# Design review: a minibinder against a Nocardia head-to-tail stopper

The target was a head-to-tail stopper from Nocardia, possibly a single domain of the full protein.

Target sequence: MLPTPYTVVVSDYSERHTEAGRLVTEWTPRSQREPVYGWGPPQTSEPKIIGYDRLVVEVELLAPPTFSVKPNDRVRLGGSDYRVIGYAEDYTHGPFGFRPGVVVNLRRFEG

The starting design was a helical minibinder of 87 residues: SNPPPISEEEIEELRRHPVVQRHVHLRKWVKILRILRRHQPPEVLELMIEALEAMIRFLEELEPEARELRRLLRRMLRRVRRRLRQQ

Backbone model:
Amino acid sequence: MLPTPYTVVVSDYSERHTEAGRLVTEWTPRSQREPVYGWGPPQTSEPKIIGYDRLVVEVELLAPPTFSVKPNDRVRLGGSDYRVIGYAEDYTHGPFGFRPGVVVNLRRFEG
Amino acid sequence: SNPPPISEEEIEELRRHPVVQRHVHLRKWVKILRILRRHQPPEVLELMIEALEAMIRFLEELEPEARELRRLLRRMLRRVRRRLRQQ
Repeated sequence: MLPTPYTVVVSDYSERHTEAGRLVTEWTPRSQREPVYGWGPPQTSEPKIIGYDRLVVEVELLAPPTFSVKPNDRVRLGGSDYRVIGYAEDYTHGPFGFRPGVVVNLRRFEG
Repeated sequence: SNPPPISEEEIEELRRHPVVQRHVHLRKWVKILRILRRHQPPEVLELMIEALEAMIRFLEELEPEARELRRLLRRMLRRVRRRLRQQ
């Protein structure tokens, strides 16, 4: 695994129902910051839209293969908070020994 | 501040290239370069070097006729290596 120059805070999304049947959603920050390689905007000449909700990707995050997130988790990076869109795209399987990790798609949220 | 060693125009040239479009691994590696190109730390420069080396090796084995594309990648690789040495 290549060394990483940055870390981010991941908050795990969860759902539970109260005894009264109400849905409660929660974001629990992980106790440790997660290592990442870097991030950047998607290509400006082609909008990147993914998912059944047709969400616009605003940031692509490159992270090691051990970086694990799920849809609706939150990532704080670069001083801003983002929502994870979909599942990480796997870049760990390629020829010639280059296995950098995963790409995670993010969008800013209000809130 | 130094300009990125790989320009946005060079990334787009790679992305549109017919040889790159034919191969899923080349498309993925070009995306890695695009994500990383504005980051300056030596760790990122090394990752970009590894991606460029993988792309060149891929072309040598699977697309040997793509000599102009290999030359473009070698120019990028030289610039990234030079930037790393200047750290």

The site on the target combined strand residues, including Tyr6, Tyr37, Trp39, Glu60, Leu62 and Val103, with three loop segments: Leu2 to Pro5, Pro41 to Gln43, and Asp90 to Gly101. All structures and binding outcomes described here were predicted by computation, and none was measured. Each step mutated the current lead, the best design up to that point, and was judged against it.

## Step 1: P41Y and A51Y

The binder's loop residue Pro41 rested on target Pro5 and Tyr6, and Ala51 in helix 4 touched target Phe98. Relative to the starting design, P41Y with A51Y greatly weakened the predicted association. The variant could not be placed reliably. Tyrosine may have been too bulky at either position.

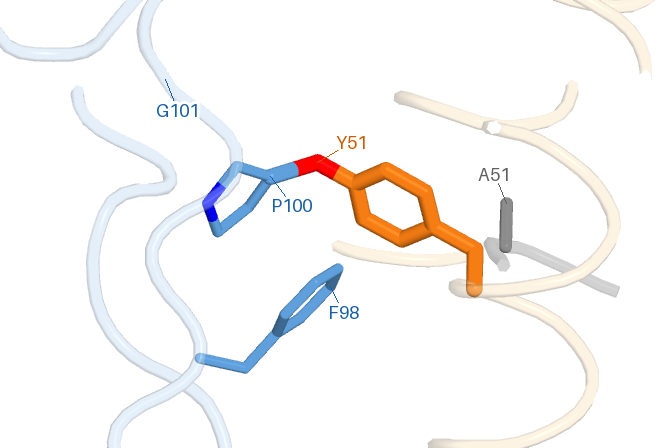
A51Y near target Phe98, Pro100 and Gly101, with the old side chain gray, the new one orange and target residues blue. Throughout, dashed lines are the polar contacts of just the one model drawn; only those that persist from model to model count as bonds in the text.

## Step 2: I32Y, H39E and E50R

Binder Ile32 in helix 3 contacted target Leu62, Tyr91, Phe98 and Pro100. Its loop residue His39 hydrogen-bonded to target Tyr6 and the Trp39 backbone, and Glu50 in helix 4 lay against target Leu2 and Phe98. With all three mutated, binding was expected to decrease sharply. No dependable pose emerged, so the cause remained open.

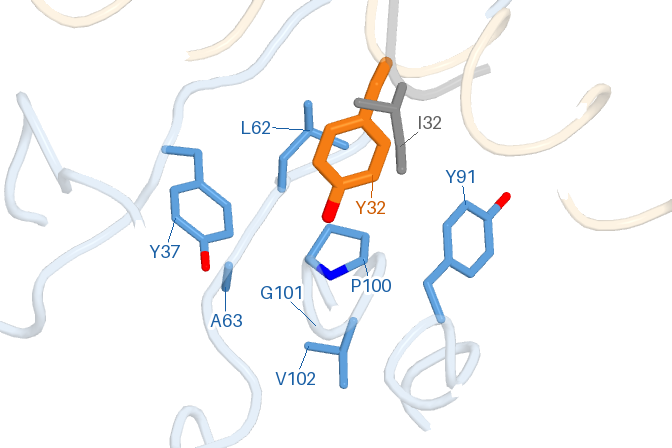
I32Y with target residues including Tyr37, Leu62, Tyr91 and Pro100.

## Step 3: E50M and A51L

Binder Glu50 and Ala51 both touched target Phe98, and Glu50 also reached target Leu2. The predicted effect of E50M with A51L was strongly unfavorable for binding. The new side chains kept those partners, but binder Ile32 lost target Phe98, and binder Ile35 traded target Val103 for Leu62. Added bulk on helix 4 may have disturbed the seating of helix 3.

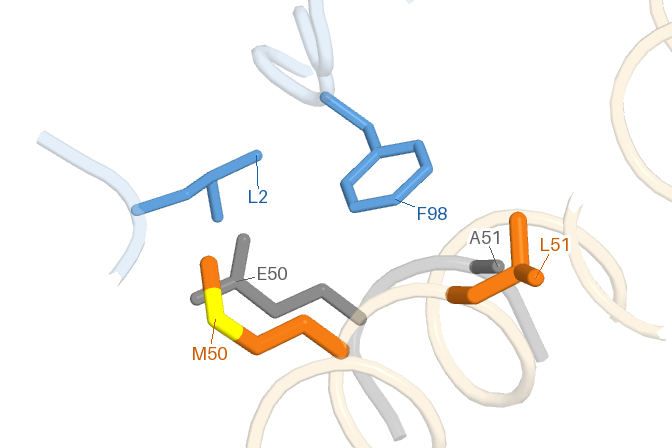
E50M and A51L beside target Leu2 and Phe98.

## Step 4: L36I, A51S and F58N

Binder Leu36 in helix 3 lay on target Tyr37 and Leu62, while Ala51 and Phe58 in helix 4 met target Phe98 and Phe96, respectively. Modelling suggested that the three mutations severely hindered recognition of the target. The pose became uncertain, perhaps because polar serine and asparagine were poor partners for phenylalanine rings, although neither was tested alone.

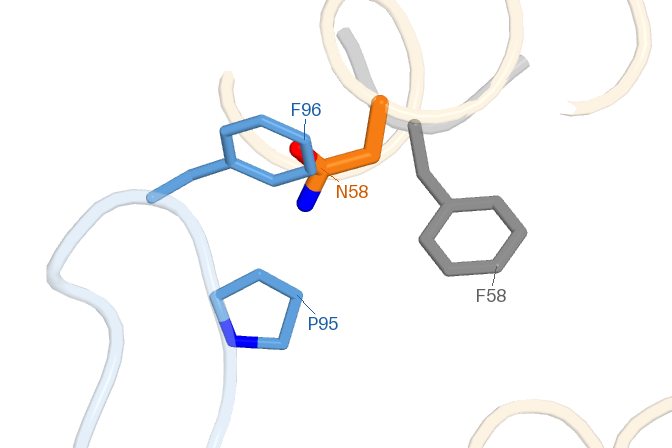
F58N near target Pro95 and Phe96, with the variant laid onto the earlier design's pose.

## Step 5: K28V and R57S

Binder Lys28 in helix 3 leaned on target Tyr91 and hydrogen-bonded to the Asp90 backbone, while Arg57 in helix 4 touched target Phe96. What K28V and R57S produced was much weaker predicted binding, with no trustworthy placement. The shorter side chains probably could not reach the target loop.

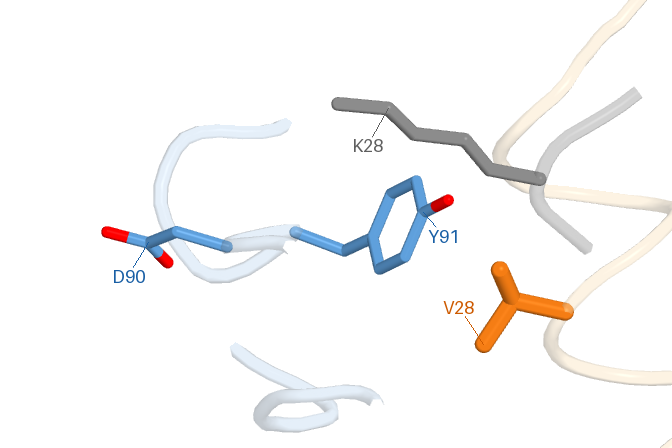
K28V beside target Asp90 and Tyr91.

## Step 6: E8D and A51F

Binder Glu8 in helix 1 only grazed target Thr44, and Ala51 faced target Phe98. For this variant, the interface was predicted to bind far worse. Asp8 made no lasting contact. Phe51 reached target Phe98 and Pro100, but binder Ile32 lost both, and binder Ile35 lost target Val103. The new ring seemed to compete with existing packing.

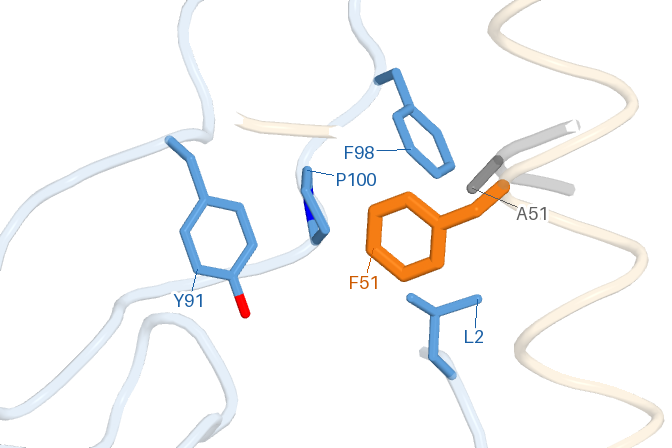
A51F among target Leu2, Tyr91, Phe98 and Pro100.

## Step 7: Q40D and A51V

The binder's loop residue Gln40 brushed target Tyr6, and Ala51 met target Phe98. Q40D with A51V did not appreciably alter the predicted association, so the starting design remained the current lead. Asp40 had no stable partner, and Val51 kept target Phe98. Binder Ile32 lost that ring and binder Lys28 lost its hydrogen bond, while binder Glu43 gained target Thr4. Valine was apparently small enough to fit.

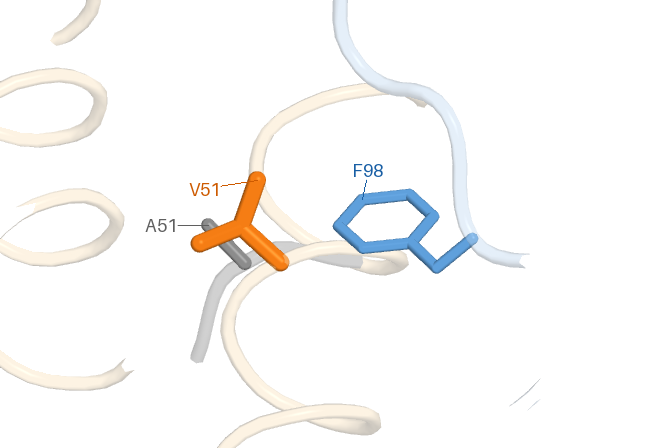
A51V beside target Phe98.

## Step 8: V24E and L62N

Neither binder Val24 in helix 3 nor binder Leu62 in helix 4 touched the target consistently. With V24E and L62N, binding was expected to increase, and the variant became the current lead. Neither new residue made a steady contact. Elsewhere, binder Trp29 gained target Phe96 and binder Ile32 lost target Phe98, which did not clearly explain the improvement.

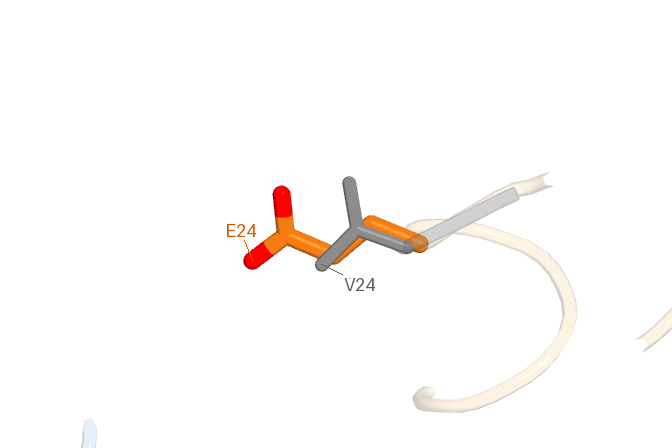
V24E, with no target residue close enough to be drawn.

## Step 9: A51L and A54L

Binder Ala51 and Ala54, a turn apart in helix 4, both touched target Phe98. The computed effect of A51L with A54L was unfavorable for binding. Both leucines kept that partner and Leu54 added target Phe96, but binder Lys28 lost its bond to the target Asp90 backbone. The larger side chains may have nudged the binder away from that end of the loop.

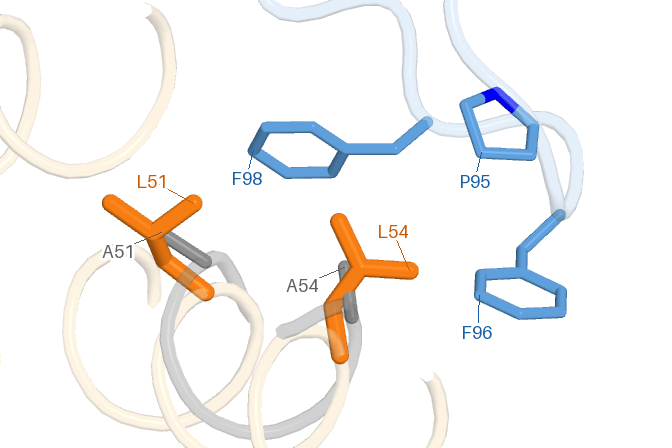
A54L and A51L near target Pro95, Phe96 and Phe98.

## Step 10: L36S and A51L

Binder Leu36 covered target Tyr37 and Leu62, and Ala51 touched target Phe98. Modelling suggested that L36S with A51L greatly hindered recognition. Neither replacement held a contact. Binder Arg34 lost target Pro42 and binder Leu47 lost target Phe98, although binder Phe58 gained target Pro95. Removing bulk from one helix while adding it to the other plausibly spoiled the fit.

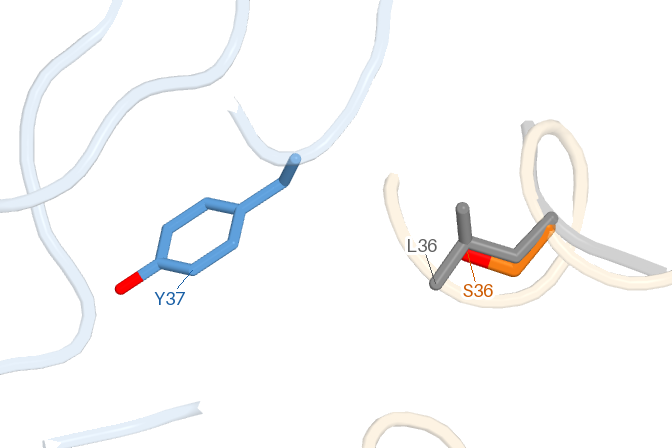
L36S near target Tyr37, with the old binder laid onto the new pose.

## Step 11: I32M, H39I and E61L

Binder Ile32 touched target Leu62, Tyr91 and Pro100, His39 hydrogen-bonded to target Tyr6 and Trp39, and Glu61 in helix 4 met target Phe96. Together the mutations produced far weaker predicted binding. No reliable complex emerged. Isoleucine could not have supplied the histidine's side-chain hydrogen bonds, but its share of the loss was unclear.

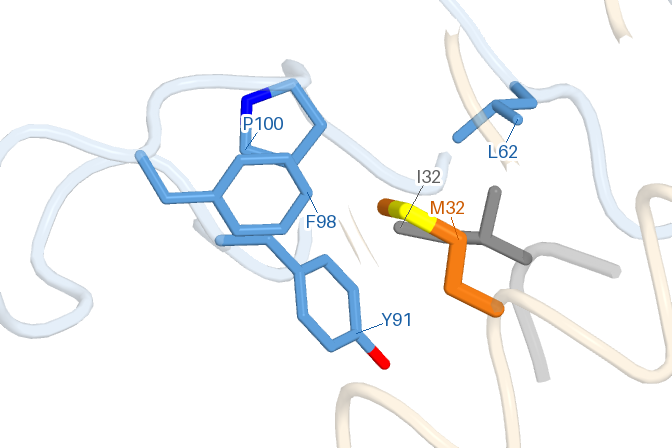
I32M among target Leu62, Tyr91, Phe98 and Pro100.

## Step 12: I35V and R57Y

Binder Ile35 in helix 3 sat against target Trp39, Glu60 and Val103, and Arg57 touched target Phe96. With I35V and R57Y, the interface was predicted to bind much worse, and its geometry was unresolved. Valine may have underfilled the space over the strands, or the rigid tyrosine may have suited the loop poorly.

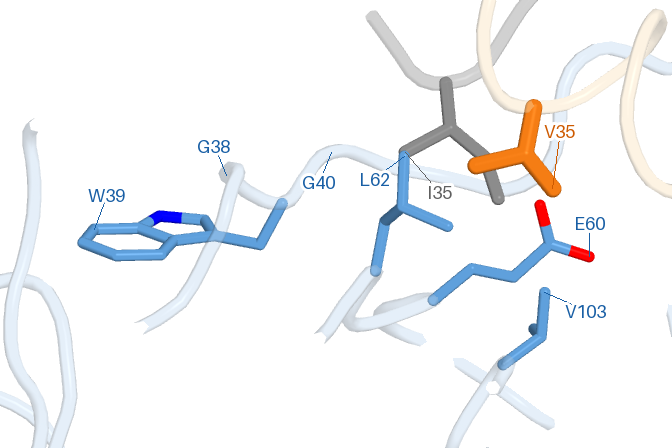
I35V with target residues including Trp39, Glu60, Leu62 and Val103.

## Step 13: K28Y, W29Y and E50R

Binder Lys28 engaged target Asp90 and Tyr91, its neighbor Trp29 lay on target Pro95, Phe96 and Phe98, and Glu50 touched target Leu2 and Phe98. Relative to the current lead, the three mutations strengthened the predicted association and were carried forward.

The binder shifted position. Tyr28 nestled among target Tyr37, Leu62, Tyr91 and Pro100 through Val103, hydrogen-bonding to the backbones of target Ala63 and Val102. Tyr29 touched target Pro100, while Arg50 met target Pro3 and bonded to the Met1 backbone. Binder Glu24 reached target Tyr91, binder His25 moved from target Pro95 to Phe98, and binder Lys31 lost its salt bridge to target Glu89. Tyrosine at 28 seemed well suited to a hydrophobic pocket with accessible backbone groups, although its contribution was not isolated.

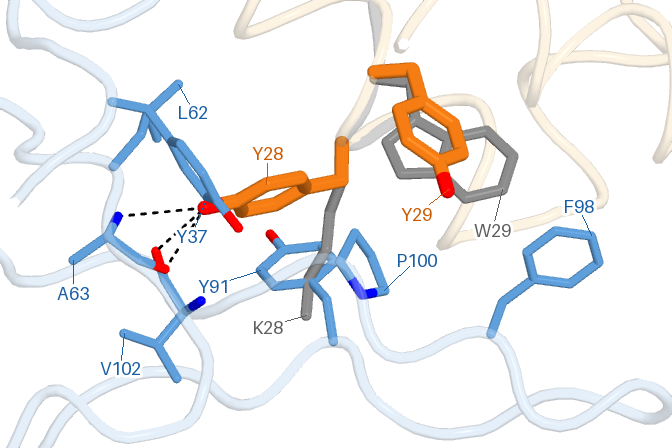
K28Y and W29Y near target Tyr37, Ala63, Tyr91, Pro100 and Val102, with the old binder laid onto the new pose.

## Step 14: E24V and Y28K

Binder Glu24 touched target Tyr91 and His93, and Tyr28 filled the pocket. With both returned to their starting residues, binding was expected to decrease relative to the current lead. Val24 had no steady partner, and Lys28 kept only target Tyr91. The pose shifted, returning binder His25 from target Phe98 to Pro95. Tyr29 and Arg50 thus appeared insufficient without Tyr28, Glu24 or both.

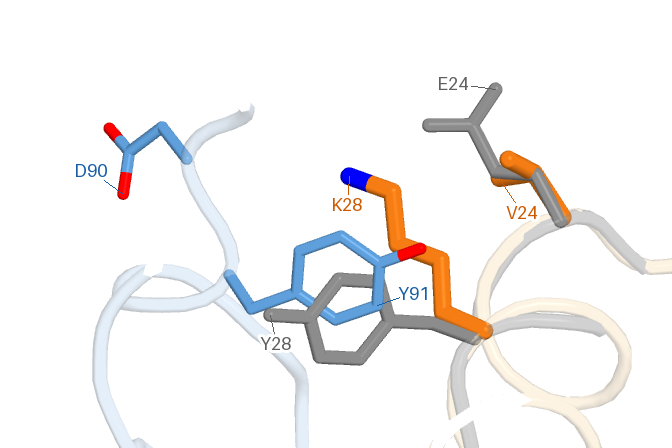
Y28K and E24V near target Asp90 and Tyr91, with the old binder laid onto the new pose.

## Step 15: H25S and H39M

Binder His25 in helix 3 bonded to the backbones of target Tyr91 and Phe98 and touched target Gly94, Phe98 and Pro100. Binder His39 hydrogen-bonded to target Tyr6. The predicted effect of H25S with H39M was favorable for binding, making this the current lead.

Ser25 kept both interactions with target Phe98, and Met39 rested on target Tyr6. Binder Glu24 gained a bond to the target Gly94 backbone, Tyr29 reached target Leu2, and Arg57 reached target Phe98. The smaller serine may have let the loop settle against helix 3, though methionine could also have contributed.

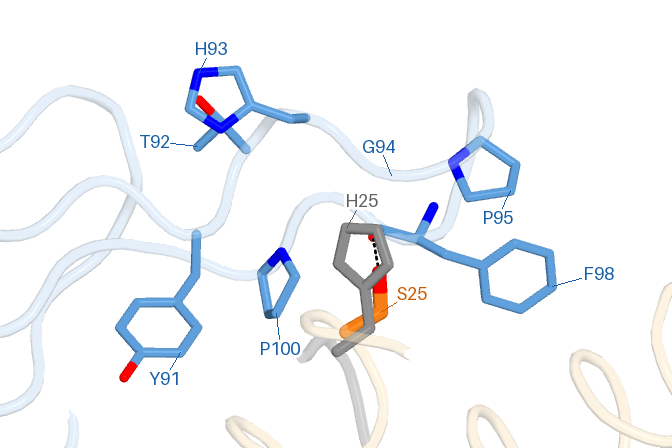
H25S beside target Tyr91 through Pro95, Phe98 and Pro100.

## Step 16: Y28W, I32F and L36H

Binder Tyr28 occupied the pocket, Ile32 touched target Leu62, and Leu36 only skimmed target Tyr6, Tyr37 and Gly38. For this variant, the interface was predicted to bind far worse. Trp28 stayed in the pocket but lost target Ala63 and Val103. Phe32 added target Leu2 and Tyr37, and His36 bonded to the target Tyr37 backbone. Binder Glu24, however, lost its backbone bonds to target Thr92, His93 and Gly94. The larger rings may have pried helix 3 away from that loop.

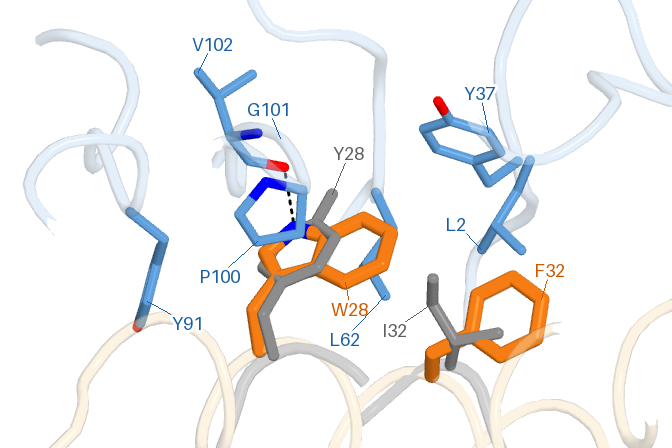
Y28W and I32F with target residues including Leu2, Tyr37, Leu62, Tyr91 and Val102.

## Step 17: E43R and E46D

In binder helix 4, Glu43 touched target Pro5 and Glu46 grazed target Pro3. What E43R and E46D produced was essentially unaltered predicted binding, and they were not kept. Both contacts persisted, suggesting that charge mattered little beside these uncharged prolines.

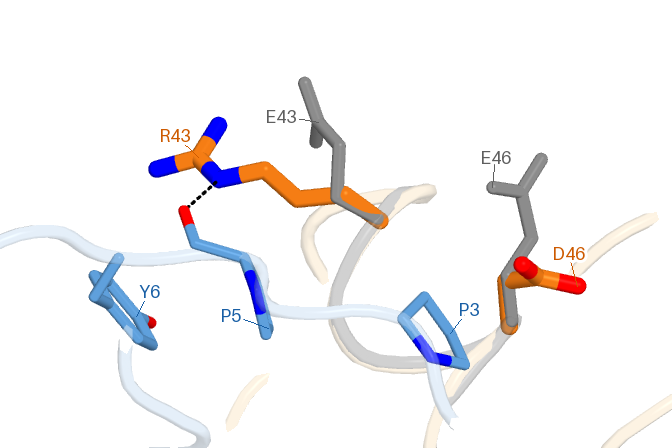
E43R and E46D near target Pro3, Pro5 and Tyr6.

## The final design

The best design came from step 15: SNPPPISEEEIEELRRHPVVQRHESLRYYVKILRILRRMQPPEVLELMIRALEAMIRFLEENEPEARELRRLLRRMLRRVRRRLRQQ

It carried V24E, H25S, K28Y, W29Y, H39M, E50R and L62N, and was predicted to bind far better than the starting design, with a confidently modelled interface.

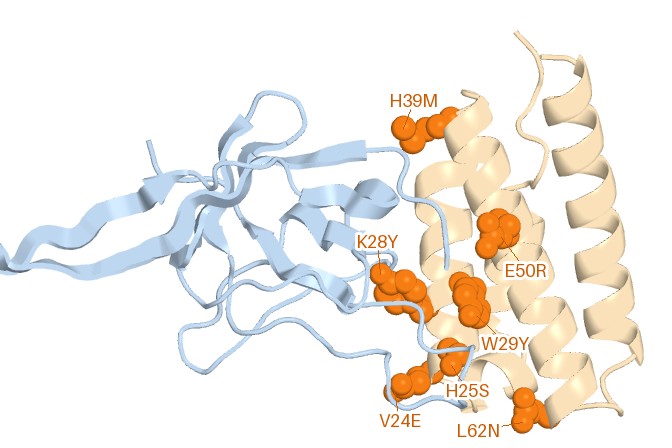
The final complex, with the target pale blue, the binder pale orange and side chains that differ from the start as orange spheres.

## What this target wants from a binder

The predictions favored an interface centered on binder helix 3, with tyrosine at 28 filling the pocket and bonding to the backbones of target Ala63 and Val102. Glutamate at 24 and a small polar residue at 25 engaged the target backbone at Thr92 to Gly94 and at Phe98, while tyrosine at 29 covered target Leu2 and Pro100. The binder's Ile32 and Ile35 supplied aliphatic packing on target Leu62. Its positively charged Lys31 and Arg34, never varied, paired with target Glu60.

Around this center, binder Met39, Val44 and Leu47 offered hydrophobic surface to the target's N-terminal segment, and binder Arg57, Phe58 and Glu61 lay against target Phe98. Binder position 43 accepted either charge.

Because mutations always came in groups, warnings about single positions remain inferences. The predictions disfavored variants with anything larger than valine at binder position 51, replacements for Ile32, Ile35, Leu36 or Arg57, or bulkier rings crowded around the pocket. They favored a snug fit that preserved the hydrogen bonds to the target's backbone over simply adding hydrophobic bulk.